# Editing a minibinder against a response regulatory domain-containing protein

The target is a response regulatory domain-containing protein from Alphaproteobacteria.

Target sequence: MADRPYRVFIVDDDFLIVEYLRDAVEDLGLTVAGTAATADDATRLTLETRPDIVLMDVRLRGNGDGVDAARSIHAELDVPIIFITGSNEPQTLERINQDCPRAVLIKPITPDQLHTVLRDTLD

Starting binder sequence: SSEIFRELKRELEEIVASGKVEKLRDPVVRKKIRDLLYLLGFYRDEEVSEEEIEEAKELIEKLLKNQ

This is the structural model for those sequences.
Amino acid sequence: MADRPYRVFIVDDDFLIVEYLRDAVEDLGLTVAGTAATADDATRLTLETRPDIVLMDVRLRGNGDGVDAARSIHAELDVPIIFITGSNEPQTLERINQDCPRAVLIKPITPDQLHTVLRDTLD
Amino acid sequence: SSEIFRELKRELEEIVASGKVEKLRDPVVRKKIRDLLYLLGFYRDEEVSEEEIEEAKELIEKLLKNQ
């Protein structure tokens, strides 16, 4: 167990989902290191804050998506990324898996699912 | 469901209207907020109007501001 709470970065362009995930993460005793709504911000802020884990939505505002952000992040930082997607379409899942993600969760995400994957990843 | 959404919204609206912000620390109330966030973020029930959704979003913003 770490001496301080693990730090989770949350990437989603939906304010309500971000706040839901924040509450669920904090209810587990973890810390939210930051949030982002675009692929560019996700990449930049993850590299700046260096969290212990990233929750990454696939569809984001602006140029690029969460898969693009994950590839950019992994080029410079070895951080586990858990993808959260609203779709199980094969092409989307194939792109996700090329980044060798820690896990892929299909929306909607329950607190128990999140708890399990975060615990398994951070232990 | 739309019934759960409206019940959560009503209960949380009553807390905001009462001005009793100490209830926002109650774990039961915190779970209701999380449940409403879950429904708003993940479910689009066609029986819930866009006006009701927008009202719930404003309610959530008030609740989060007071935490």
């Amino acid at each position: 167990m770490a001496d301080r709470p693990y730090r989770v970065f949350i990437v989603d362009d939906d304010f309500l989902i971000v706040e839901y995930l924040r509450d669920a993460v904090e209810d587990l005793g973890l810390t939210v290191a930051g949030t982002a709504a675009t692929a560019d911000d996700a990449t930049r802020l993850t590299l700046e804050t260096r969290p212990d884990i990233v929750l990454m939505d696939v569809r984001l505002r602006g140029n690029g998506d969460g898969v693009d952000a994950a590839r950019s992040i992994h080029a410079e930082l070895d951080v586990p990324i858990i993808f959260i997607t609203g779709s199980n379409e094969p092409q989307t899942l194939e792109r996700i898996n090329q980044d060798c993600p820690r896990a892929v969760l299909i929306k909607p995400i329950t607190p128990d699912q999140l708890h399990t994957v975060l615990r398994d990843t951070l232990d | 469901s739309s019934e759960i959404f409206r019940e959560l919204k009503r209960e949380l609206e009553e807390i905001v209207a009462s001005g009793k912000v100490e209830k926002l620390r109650d774990p039961v109330v915190r779970k209701k907020i999380r449940d409403l966030l879950y429904l708003l973020g993940f479910y689009r029930d066609e029986e819930v109007s866009e006006e009701e959704i927008e009202e719930a979003k404003e309610l959530i913003e008030k609740l989060l501001k007071n935490q």

All structures and outcomes here come from computation, and none was measured in an experiment.

## Round 1: R30→Y and Y43→N

With R30→Y and Y43→N, would you expect a stronger or weaker binder?

Result: Much weaker, by prediction, so the starting design remains the parent sequence. Binder R30, on helix 2, forms a salt bridge with target D23, while the loop residue Y43 has no stable contact. The variant cannot be placed reliably on the target. Losing the charge pair is a plausible cause, though neither edit is tested alone.

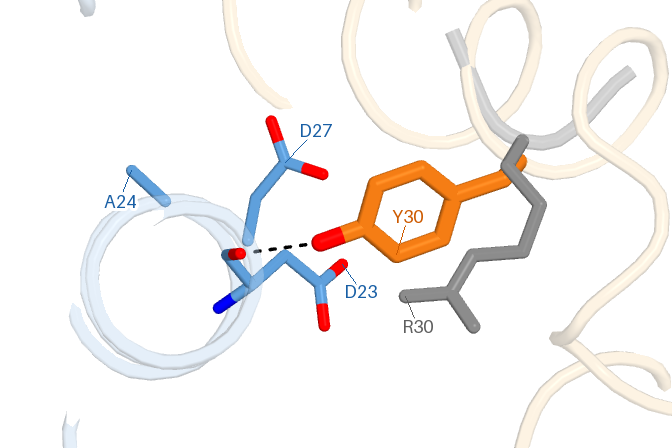
R30→Y near target D23, A24 and D27, with the old side chain gray, the new one orange and target residues blue. The close-ups each come from a single predicted structure, whose polar contacts are dashed; the text counts only contacts that most of the models share.

## Round 2: E3→F and Y38→F

How would binding shift if the binder took on E3→F and Y38→F?

Result: It is predicted to strengthen, and both edits enter the parent sequence. Position 3, on helix 1, makes no lasting contact before or after. On helix 2, F38 rests against target Y20 and P108, as tyrosine did. Dropping the hydroxyl may suit this largely nonpolar patch, but the unchanged contacts do not explain the gain.

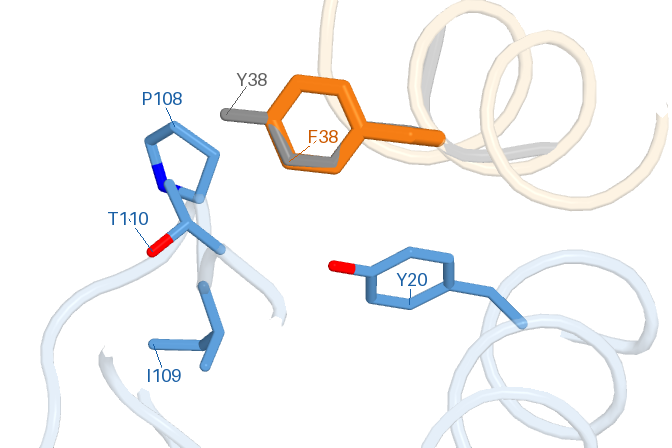
Y38→F beside target Y20, P108, I109 and T110.

## Round 3: R34→F and L37→M

Are R34→F and L37→M tolerated without loss of affinity?

Result: No, predicted affinity falls sharply, and neither is kept. On the parent's helix 2, R34 lies against target Y20 and pairs with D23 and D27, while L37 touches target L16, E19 and Y20. The variant has no dependable binding mode, perhaps because phenylalanine cannot form those salt bridges.

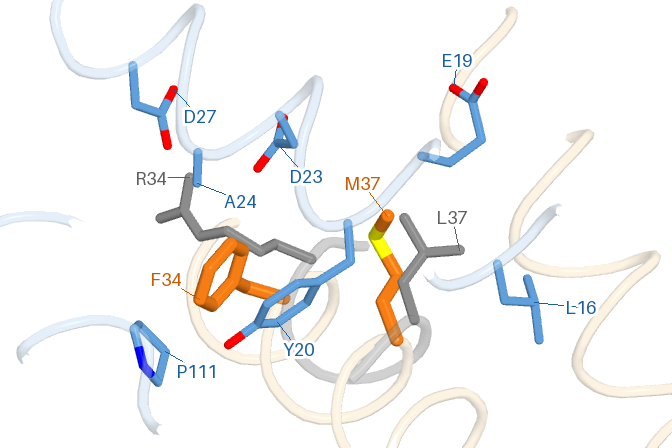
R34→F and L37→M near target L16, E19, Y20, D23 and D27.

## Round 4: R34→F and K65→R

Do R34→F and K65→R weaken the interaction?

Result: Yes, the modelled interaction weakens greatly, and the parent sequence stands. The variant's placement is uncertain. Binder K65, on helix 3, has no regular target partner, and arginine preserves its charge, so suspicion falls on the loss of R34.

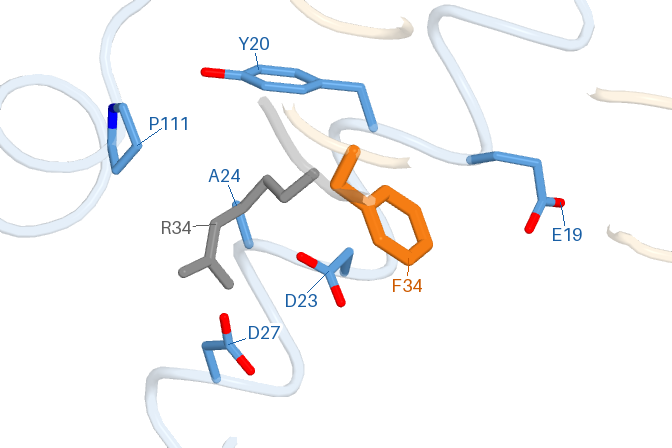
R34→F near target Y20, D23 and D27.

## Round 5: R34→F and L59→V

Do R34→F and L59→V improve recognition of the target?

Result: No, predicted recognition is far worse, and both are dropped. Binder L59, on helix 3, makes no consistent target contact. Three different pairings with R34→F now give no reliable complex, suggesting that target D23 and D27 need their positive partner.

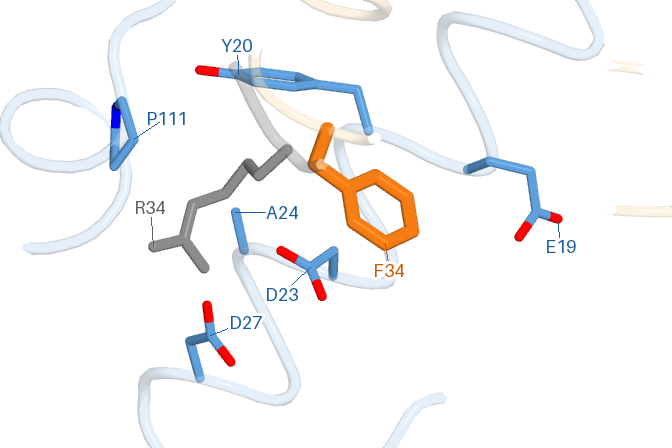
R34→F with target E19, Y20, D23 and D27.

## Round 6: F38→Y and F42→E

Would F38→Y and F42→E make a stronger or weaker binder?

Result: A much weaker one in the model, so the parent sequence stays. Binder F42 nestles among target I17, Y20, K107 and P108, and the variant finds no convincing fit. Since Y38 was compatible with the starting complex, the likelier problem is a charged glutamate in this mostly nonpolar site.

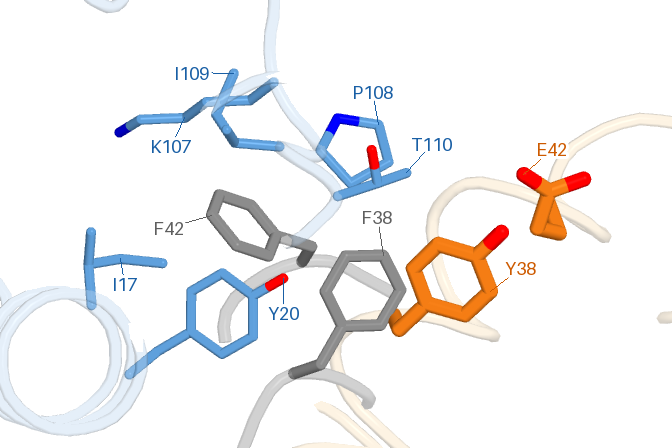
F38→Y and F42→E near target I17, Y20, K107 and P108.

## Round 7: R34→M and F42→M

How would binding shift with R34→M and F42→M?

Result: It is expected to weaken, and neither edit carries forward. Methionine is flexible and hydrophobic, but offers neither R34's charge for target D23 and D27 nor F42's ring for the patch around target Y20. Either loss could matter, and the new contacts are too uncertain to read.

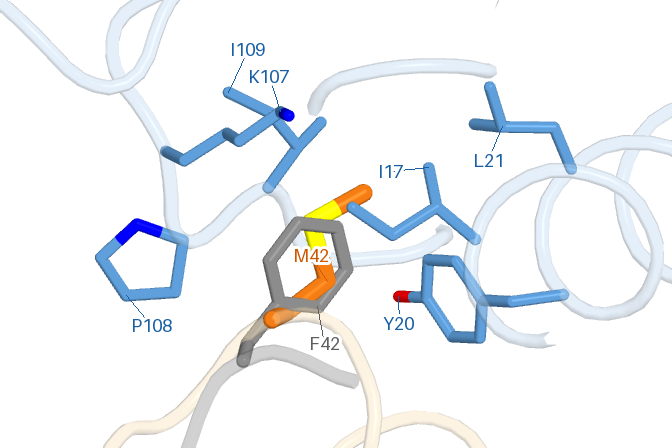
F42→M among target I17, Y20, K107 and P108.

## Round 8: R30→Y and F38→I

Can the binder accept R30→Y and F38→I without losing affinity?

Result: No, computed affinity drops steeply, and the parent sequence is retained. No trustworthy pose emerges. Tyrosine again removes the charge facing target D23, and branched isoleucine may cover target Y20 and P108 less well than a flat ring.

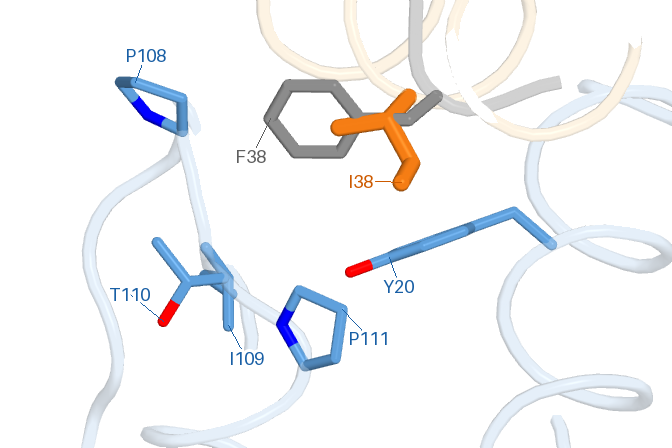
F38→I beside target Y20, P108, I109 and T110.

## Round 9: E14→K and F38→Y

Do E14→K and F38→Y weaken the interaction?

Result: Yes, it weakens in the prediction, and both are discarded. Position 14, on helix 1, has no steady partner with either residue. Y38 keeps its contacts with target Y20 and P108, while binder L64 loses touch with target F15. Together with round 2, this hints that phenylalanine suits position 38 better, though both comparisons include another edit.

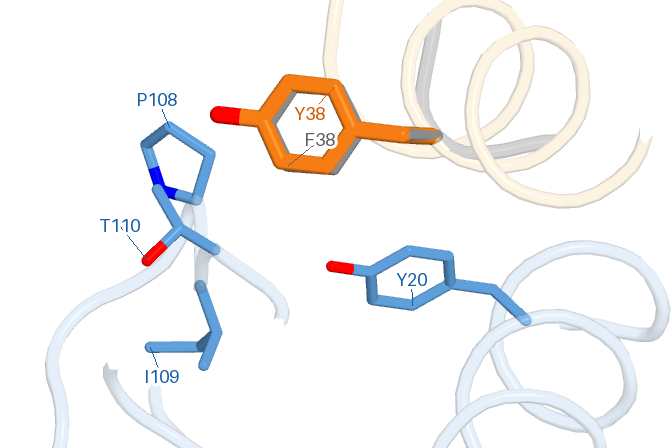
F38→Y beside target Y20, P108, I109 and T110.

## Round 10: R34→Q and L37→H

Do R34→Q and L37→H confer better recognition?

Result: No, modelled recognition worsens greatly, leaving the parent sequence unchanged. The variant has no well-defined placement. Glutamine can form hydrogen bonds but lacks the charge for target D23 and D27, and histidine may be too polar to replace leucine against target L16 and Y20.

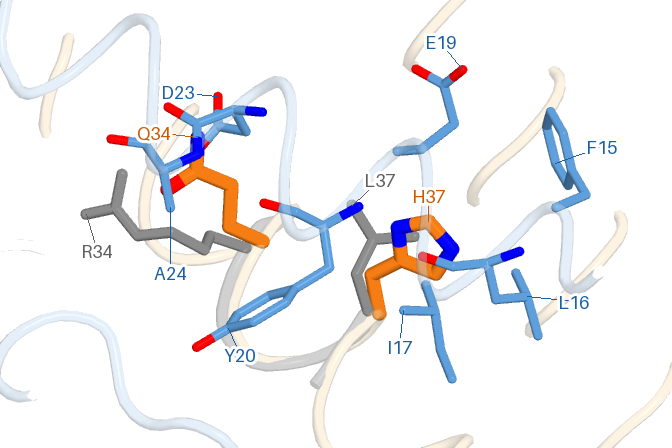
R34→Q and L37→H, laid onto the parent's pose, near target L16, E19, Y20 and D23.

## Round 11: V29→L and L37→M

With V29→L and L37→M, would you expect a stronger or weaker binder?

Result: Much stronger, by prediction, and both edits join the parent sequence. Position 29, on helix 2, has no stable target contact in either form. M37 keeps leucine's contacts with target E19 and Y20 but gives up L16.

Helix 1 now engages: binder K9 forms a salt bridge with target D14, and K9 and L12 both meet target L16. On helix 3, binder K57 leaves target L16, and L64 leaves target F15 and E19. This exchange of helices may underlie the gain, though neither edit can take sole credit. It also suggests that R34→F caused the loss in round 3.

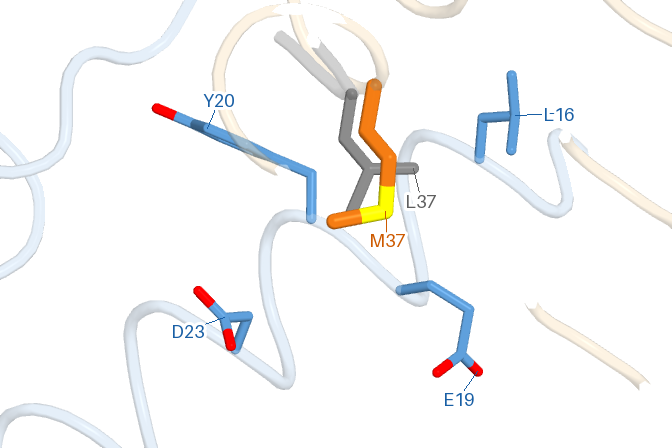
L37→M near target L16, E19, Y20 and D23.

## Round 12: K9→R and F42→L

How would binding shift if the binder took on K9→R and F42→L?

Result: It is predicted to weaken greatly, so neither is adopted. The complex cannot be modelled with confidence. Arginine keeps K9's charge but may fit differently against target D14 and L16, while leucine may underfill F42's site among target I17, Y20, K107 and P108.

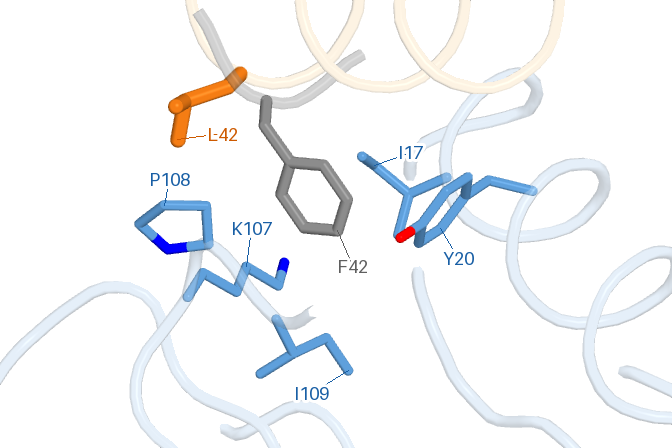
F42→L among target I17, Y20, K107 and P108.

## Round 13: E13→K and Y43→H

Are E13→K and Y43→H tolerated without loss of affinity?

Result: No, much predicted affinity is lost, and the parent sequence holds. Binder E13, on helix 1, touches target F15 and L16 and sits near the similarly charged D14. Lysine keeps the packing and removes that apparent repulsion. In the loop, H43 loses Y43's faint contact with target P108. These changes do not explain so large a drop.

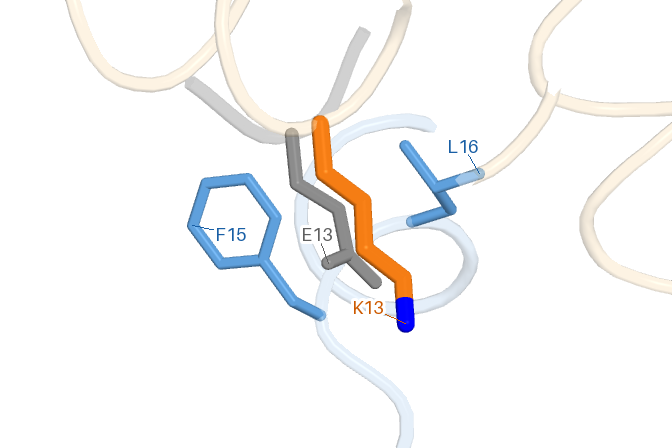
E13→K beside target F15 and L16.

## Round 14: E13→N and R34→Y

Do E13→N and R34→Y weaken the interaction?

Result: Yes, the computed interaction is far weaker, and both are set aside. N13 still meets target F15 and L16. Y34 touches target D23 but loses Y20 and both of arginine's salt bridges, which probably outweighs a new contact between binder F42 and target I109.

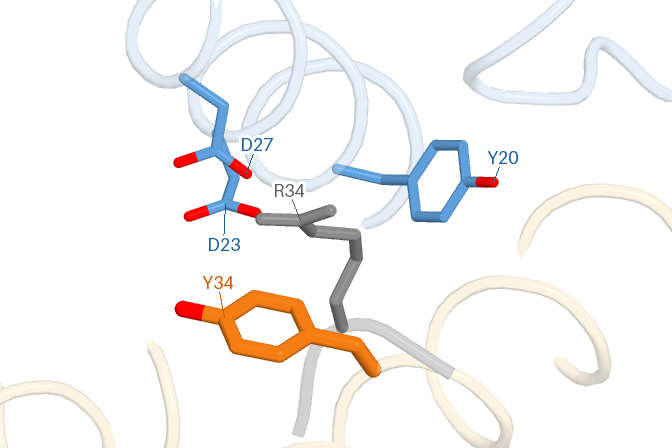
R34→Y near target Y20, D23 and D27.

## Round 15: M37→H and F38→I

Do M37→H and F38→I improve recognition of the target?

Result: No, recognition is predicted to be far worse, and the parent sequence continues. Both original side chains lean on target Y20, with M37 also reaching E19 and F38 reaching P108. A polar ring and a branched chain may disrupt that packing, though the variant's geometry is unresolved.

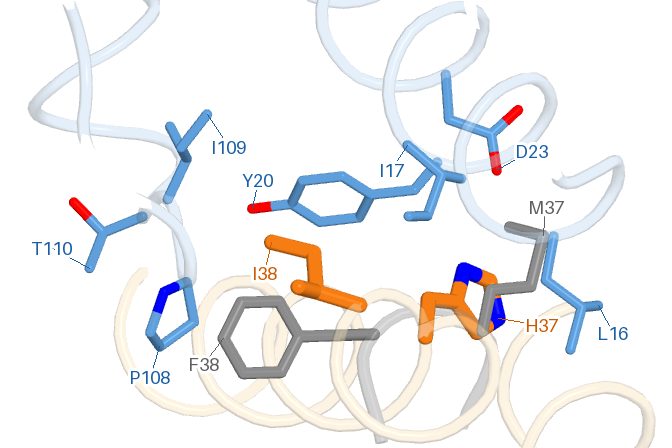
M37→H and F38→I near target L16, Y20, D23 and P108.

## Round 16: V16→A and Y43→R

Would V16→A and Y43→R make a stronger or weaker binder?

Result: A far weaker one in the model, so neither is kept. On helix 1, alanine loses V16's contacts with target F15 and E19, while R43 loses the light touch on target P108. Binder K9 and L12 also disengage, as binder L40, E61 and L64 pick up target L16, F15 and E19, respectively. Valine's bulk may help anchor helix 1.

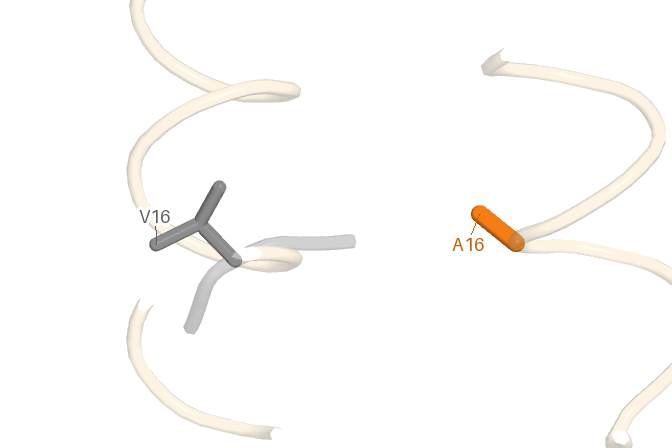
V16→A, with the old binder laid onto the new pose and no target residue near enough to draw.

## Round 17: M37→V and F38→L

How would binding shift with M37→V and F38→L?

Result: It is expected to weaken sharply, and the parent sequence remains. No clear docking arrangement appears. Both replacements are hydrophobic but smaller, suggesting that reach and shape matter around target E19, Y20 and P108.

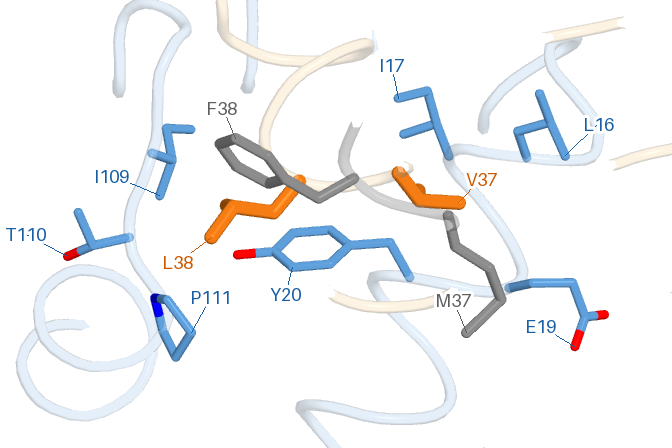
M37→V and F38→L near target L16, E19, Y20 and I109.

## The final design

The best design overall comes from round 11. It carries E3→F, V29→L, L37→M and Y38→F, has a confidently modelled interface, and is predicted to bind far better than the start.

Final sequence: SSFIFRELKRELEEIVASGKVEKLRDPVLRKKIRDLMFLLGFYRDEEVSEEEIEEAKELIEKLLKNQ

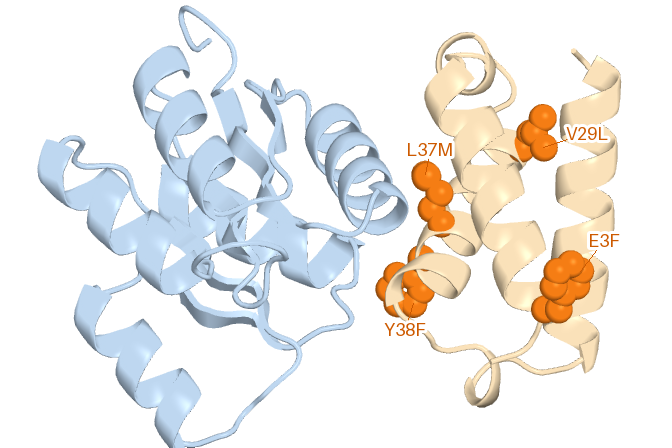
The final complex, with the target pale blue, the binder pale orange and side chains that differ from the start as orange spheres.

## What does this target want from a binder?

The predictions favor arginine at binder positions 30 and 34, facing target D23 and, for R34, also D27. They favor M37, F38 and F42 as a hydrophobic cluster around target Y20, with both rings reaching P108. On helix 1, they favor K9 paired with target D14, and L12, E13, V16 and A17 covering the patch around target F15 and L16.

The predictions argue against uncharged residues at 30 or 34, histidine or valine at 37, nonaromatic residues at 38 or 42, and alanine at 16. Every variant replacing E13 or Y43 also fares far worse, although their contacts give little warning. Because all edits come in pairs, these preferences are inferences, with the best support for keeping R34.